Interviewer: The target is bacterial ribosome-binding factor A, and the starting design is an 80-residue helical minibinder.

Target sequence: MRFKRSEKVGDLIREEVSQILIRELKDPRIGFITITRVAVSDDLRAAKIYYSVFGGEREKEESFKGLESAKGYIKRELGRRVRLKYMPDITFVFDDSLEYSSHIEELLRGIKEKDGDG

Starting binder: GKKRKIRKLEKKAFKIAQELFERAKERGDKFGKKKAKRYMRKINRYYNEQFNKALRAERQGDYDDAIRFLRKILEFLRRQ

Backbone model:
Amino acid sequence: MRFKRSEKVGDLIREEVSQILIRELKDPRIGFITITRVAVSDDLRAAKIYYSVFGGEREKEESFKGLESAKGYIKRELGRRVRLKYMPDITFVFDDSLEYSSHIEELLRGIKEKDGDG
Amino acid sequence: GKKRKIRKLEKKAFKIAQELFERAKERGDKFGKKKAKRYMRKINRYYNEQFNKALRAERQGDYDDAIRFLRKILEFLRRQ
């Protein structure tokens, strides 16, 4: 199977960020996180790092704060581990796909949000 | 298909891990939050190590290996 360069870079970033979060980072606000996907732009200048969190809304909020606070450290460690000409701009994006699998659940969620202003 | 099974196993593993997190948090409120967090961190590390192996295997087209790694997560979680 042949993959785009941006997809290969995304896979490398996903694995390295996961290791950094699990083994290196000590911020107590960062809860129990899984890195599910990394989307890298075609020009390799931007990366969206998708993550899920065990727990409720409090854990999600604290984990996001911890990730944003640690972004500089994470970028530095990525630079050491993934040899790129430029380090991409990193955005952390919450991913709820592991919590929801039903097509019907997604449709119901969309209907409620659409009708909320009507 | 094997990709659909992988998605189902991922969601099942997440649900069981979420339940373990909630139970460990409740025990920590009663018996010591520091010990409960240490335990949950151990669980999270094993979970993510196997989860990453499963994703790598699936990316390489090794769907049976991906399923095997996800089943290792489930077996581990159920013993907790």
């Amino acid at each position: 199977m042949r993959f785009k360069r941006s997809e290969k870079v995304g896979d490398l970033i996903r694995e390295e960020v996961s290791q950094i979060l699990i083994r290196e980072l000590k911020d107590p606000r960062i809860g129990f996180i899984t890195i599910t996907r990394v989307a890298v732009s075609d020009d390799l200048r931007a990366a969206k790092i998708y993550y899920s969190v065990f727990g409720g809304e409090r854990e999600k909020e604290e984990s996001f704060k911890g990730l944003e606070s640690a972004k500089g450290y994470i970028k530095r460690e990525l630079g050491r581990r993934v040899r790129l000409k430029y380090m991409p701009d990193i955005t952390f994006v919450f991913d709820d796909s592991l919590e929801y699998s039903s097509h019907i659940e997604e449709l119901l969620r969309g209907i409620k949000e659409k009708d909320g202003d009507g | 298909g094997k990709k659909r099974k992988i998605r189902k196993l991922e969601k099942k593993a997440f649900k069981i891990a979420q339940e373990l997190f909630e139970r460990a948090k409740e025990r920590g409120d009663k018996f010591g939050k520091k010990k409960a967090k240490r335990y949950m961190r151990k669980i999270n590390r094993y979970y993510n190590e196997q989860f990453n192996k499963a994703l790598r295997a699936e990316r390489q087209g090794d769907y049976d290996d991906a399923i095997r790694f996800l089943r290792k997560i489930l077996e581990f979680l159920r013993r907790q």

Where do they meet?

Designer: Binder helix 1 lies against target loops carrying Phe54 and Leu98. Helix 2 runs past the target's Phe32, along its strand from Ile33 to Thr36, and beside a helix bearing Arg14, Ser18 and Ile22. All structures and outcomes here are computed predictions, plausible but unverified by measurement.

Interviewer: The first swap in the binder is Y47L, in helix 2, where Tyr47 rests on the target's Thr34 and Phe54. What does it do to binding?

Designer: It weakens predicted binding greatly. The model no longer places the binder with confidence, so the new contacts are unknown. Leucine probably cannot span what the long, flat ring covers.

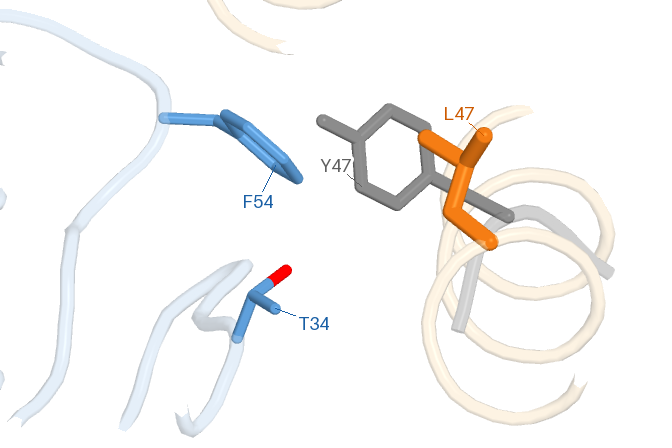
Y47L by target Thr34 and Phe54, with the old side chain gray, the new one orange and target residues blue. Here and below, any dashes link polar atoms that lie close in one sampled model; only those that persist from model to model count as bonds in the text.

Interviewer: In helix 2, Glu49 forms a salt bridge with target Arg23. Does E49M bind more tightly or more loosely?

Designer: Neither; it is predicted to bind about as well. Methionine finds no lasting partner, which suggests the bridge adds little.

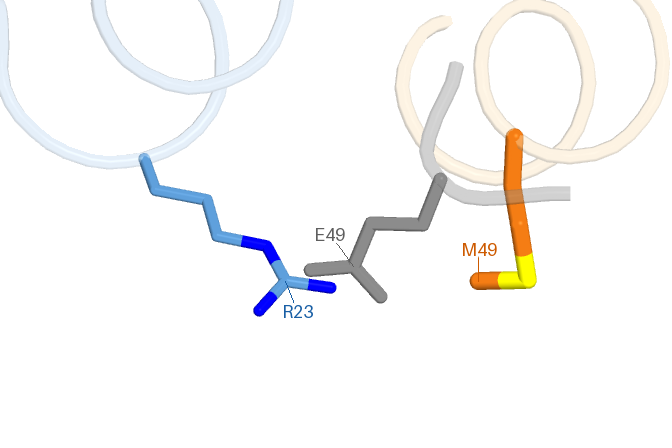
E49M beside target Arg23.

Interviewer: Asn52, in helix 2, hydrogen-bonds to target Arg14 and Ser18. How does N52Q look?

Designer: Promising: predicted binding improves, and this becomes the current lead. Gln52 keeps the Arg14 bond, lies against Ser18 and hydrogen-bonds to the backbone of target Ile35. Its extra methylene apparently brings the amide within reach of the strand.

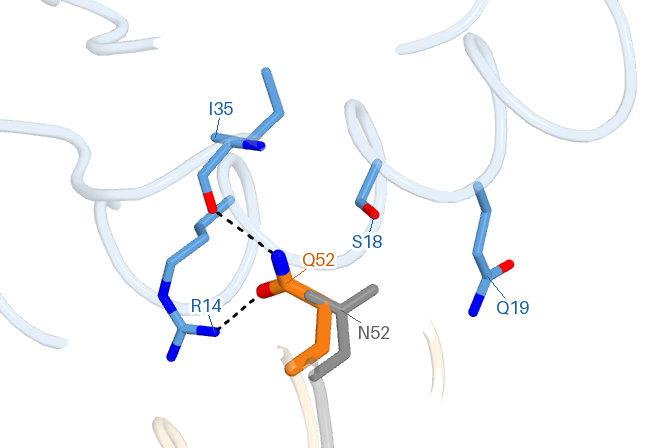
N52Q with target Arg14, Ser18, Gln19 and Ile35.

Interviewer: Phe14, in helix 1, touches target Phe54, Leu98 and Glu99. Would F14R make a stronger or weaker binder?

Designer: Weaker, in the model. Arginine hydrogen-bonds to target Ser52 and the Val53 backbone and still touches Phe54 and Leu98, but loses Glu99. The binder's Tyr47 also leaves target Thr34, and its Phe51 leaves Thr36. The new bonds seem not to repay putting a charge on a greasy patch.

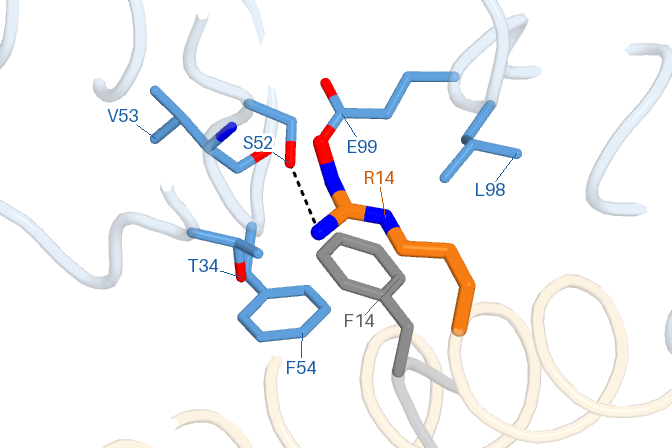
F14R among target Thr34, Ser52, Val53, Phe54, Leu98 and Glu99.

Interviewer: What does F14V do to the same ring's grip?

Designer: It weakens predicted binding. Valine reaches only target Leu98. Being hydrophobic is apparently not enough; together, these swaps suggest a need for a large nonpolar face.

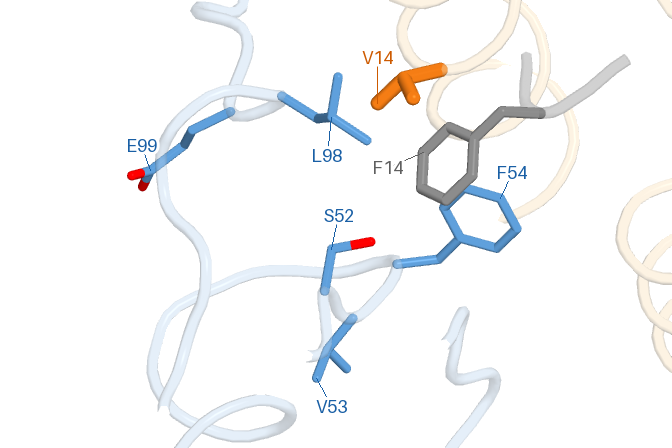
F14V near target Ser52, Val53, Phe54, Leu98 and Glu99.

Interviewer: Lys11, in helix 1, touches target Leu98 and hydrogen-bonds to Ser101. Is K11Q tighter or looser than the current lead?

Designer: Neither, by prediction. Glutamine keeps Leu98 and bonds to the target's Ser97 backbone instead, probably an even trade.

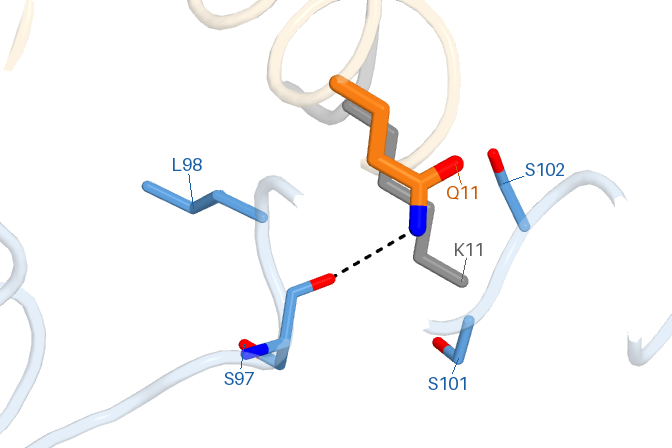
K11Q with target Ser97, Leu98, Ser101 and Ser102.

Interviewer: Arg41, in helix 2, only grazes target Phe32. How does R41K look?

Designer: Unremarkable, with computed binding unchanged. Lysine settles against Phe32, to no evident benefit.

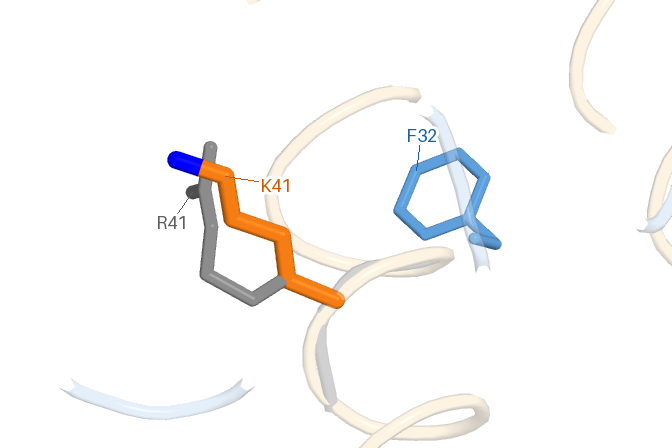
R41K beside target Phe32.

Interviewer: Lys25, in helix 1, pairs with target Glu59. Would K25R be stronger or weaker?

Designer: Comparable, the model says. Arginine makes the same salt bridge, so either positive group seems to serve.

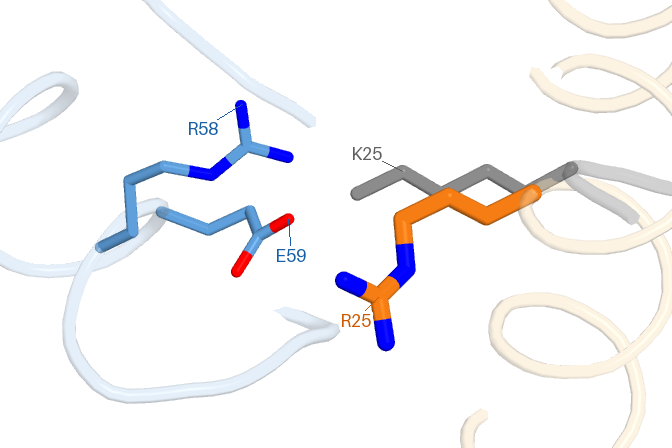
K25R near target Arg58 and Glu59.

Interviewer: Back to Arg41 and its glancing touch on target Phe32. What does R41Q do?

Designer: Nothing notable; predicted binding holds steady. Neutral glutamine rests on Phe32, so the charge looks dispensable.

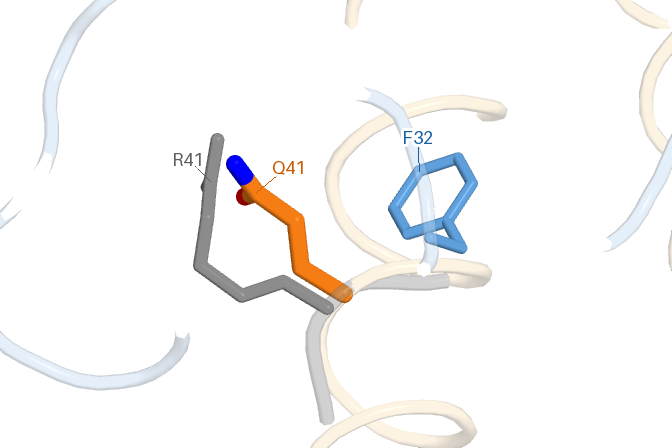
R41Q beside target Phe32.

Interviewer: And R41Y, putting a ring at that light contact: tighter or looser?

Designer: Again, about the same predicted affinity. Tyrosine also meets target Phe32. With such different side chains faring alike, this position is probably peripheral.

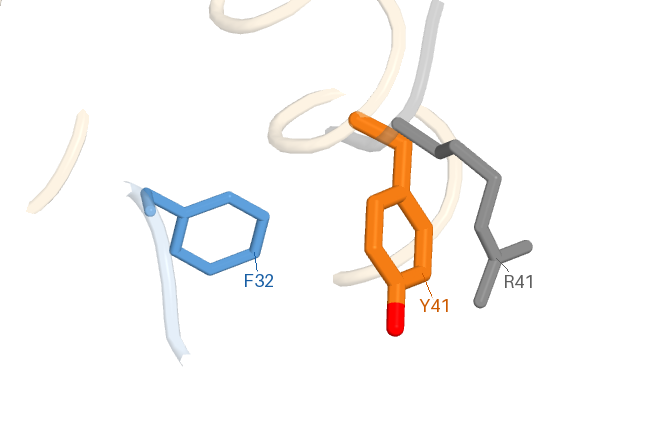
R41Y beside target Phe32.

Interviewer: Phe51, in helix 2, covers target Thr34 and Thr36. How does F51G look?

Designer: Poor; computed binding deteriorates. Glycine makes no stable contact, though the binder's Gln52 now leans on target Arg14. Removing the ring likely uncovers the strand, and glycine may also loosen the helix.

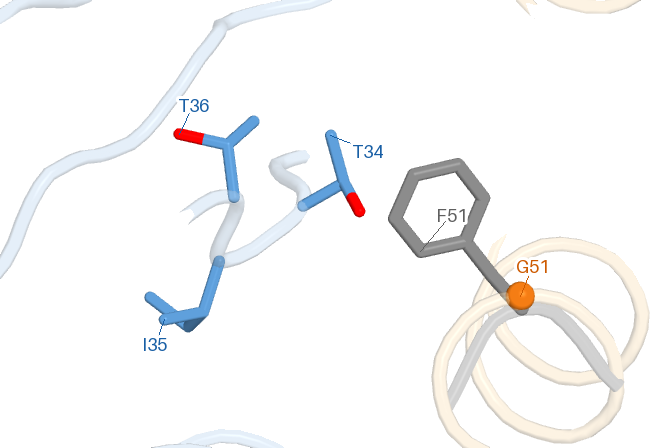
F51G over target Thr34, Ile35 and Thr36.

Interviewer: Leu55, in helix 2, lies against target Arg14. Would L55I be stronger or weaker?

Designer: Comparable, as modelled. Isoleucine keeps that contact, presumably because it is similar in size, and the binder's Arg41 moves onto target Phe32.

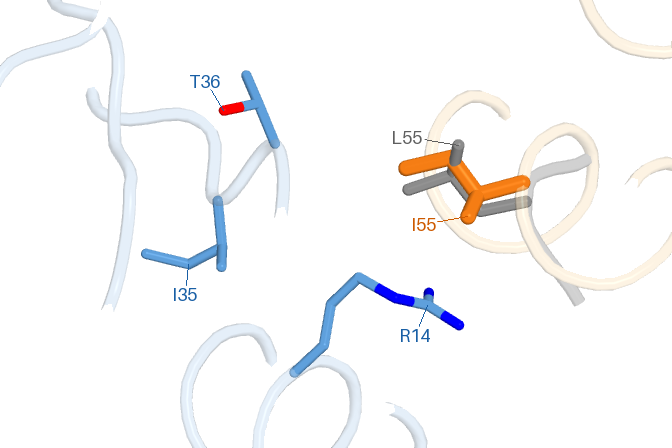
L55I with target Arg14, Ile35 and Thr36.

Interviewer: What does L55F do at that same Arg14 contact?

Designer: It weakens predicted binding. The ring still touches target Arg14, and the binder's Gln52 leans on it too, but binder Arg59 stops packing against target Asp11. The extra bulk may nudge the helix out of position.

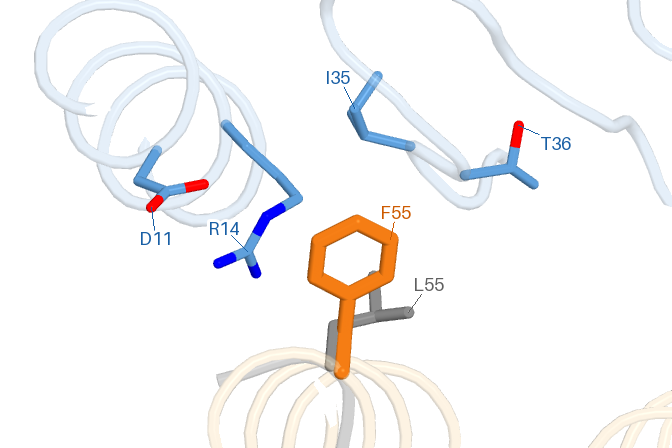
L55F with target Asp11, Arg14, Ile35 and Thr36.

Interviewer: Gln18, in helix 1, touches target Phe54 and Gly55 and hydrogen-bonds to the Gly55 backbone. Is Q18L tighter or looser?

Designer: Neither, by prediction. Leucine loses the bond but touches both residues, so covering the loop may be what matters.

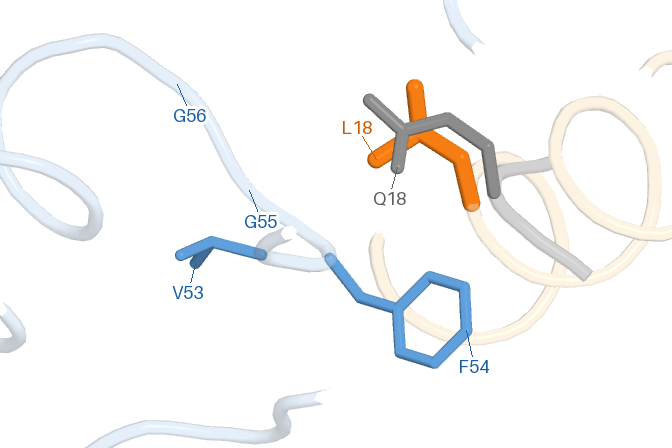
Q18L along target Val53, Phe54, Gly55 and Gly56.

Interviewer: Asn44, in helix 2, touches only target Phe32. How does N44H look?

Designer: Promising: predicted binding improves, making this the current lead, with Gln52 retained. His44 nestles among target Ile22, Phe32, Ile33 and Phe54, and takes over from the binder's Asn48 the hydrogen bonds to Thr34 and the Ile33 backbone. A ring with polar nitrogens likely suits this greasy hollow beside a strand.

Elsewhere, binder Met40 reaches target Phe54, Gln52 bonds to Ser18, and binder Arg45 no longer crowds the like-charged target Arg23. These shifts may contribute.

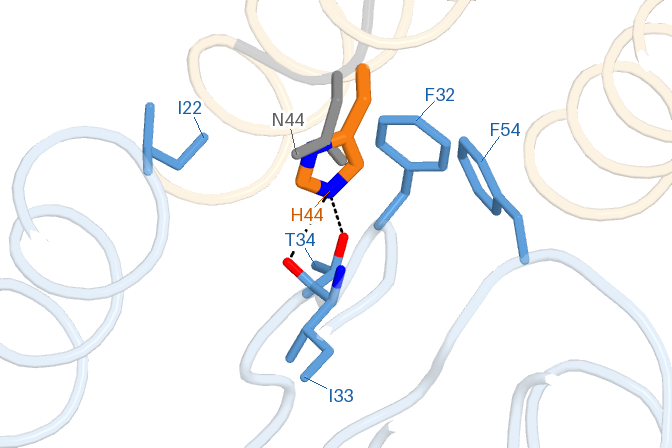
N44H among target Ile22, Phe32, Ile33, Thr34 and Phe54.

Interviewer: Arg59, in helix 2, touches target Phe3 and forms salt bridges with Glu7 and Asp11. Would R59K be stronger or weaker?

Designer: Comparable, in the model. Lysine keeps only Asp11, and the binder's Lys11 stops packing against target Ser101. The Asp11 bridge may be enough.

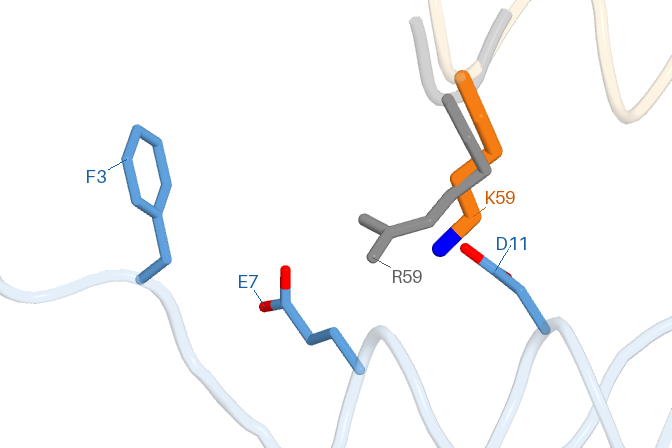
R59K with target Phe3, Glu7 and Asp11.

Interviewer: Phe21, in helix 1, touches target Phe32, Phe54, Gly55 and Glu59. What does F21L do?

Designer: Nothing notable; predicted binding holds steady. Leucine keeps only Phe54. Binder Gln18 stops packing on Gly55, Lys25 loses Glu59 and Met40 leaves Phe54. Binder Asn48 regains its strand bonds, while Arg45 again nears target Arg23. The contacts don't readily explain why so much loss is tolerated.

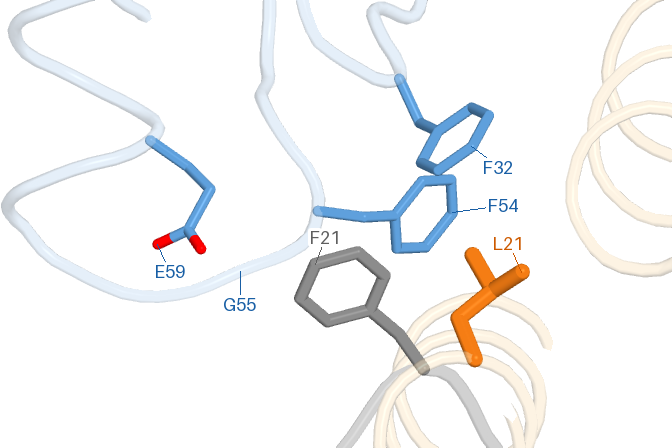
F21L with target Phe32, Phe54, Gly55 and Glu59.

Interviewer: Which design comes out best?

Designer: The one carrying N52Q and N44H, predicted to bind far better than the start: GKKRKIRKLEKKAFKIAQELFERAKERGDKFGKKKAKRYMRKIHRYYNEQFQKALRAERQGDYDDAIRFLRKILEFLRRQ

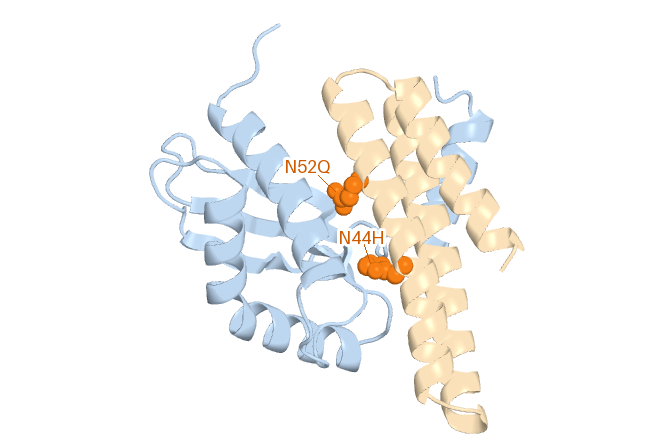
The final complex, with the target pale blue, the binder pale orange and the changed side chains as orange spheres.

Interviewer: So what does this target want from a binder?

Designer: The predictions favor aromatic rings at binder positions 14, 47 and 51, covering target Phe54, Leu98, Thr34 and Thr36. They favor side chains that can reach and hydrogen-bond to the target's strand: histidine at 44 for Ile33 and Thr34, and glutamine at 52 for Ile35. Position 55 does best with a medium aliphatic residue against target Arg14.

Binder positions 11, 18, 21, 41 and 49 tolerate the swaps tried, and lysine or arginine serves at 25 and 59, facing target acids. The predictions argue against shrinking the rings at 14, 47 and 51, putting arginine at 14, or adding a bulky ring at 55.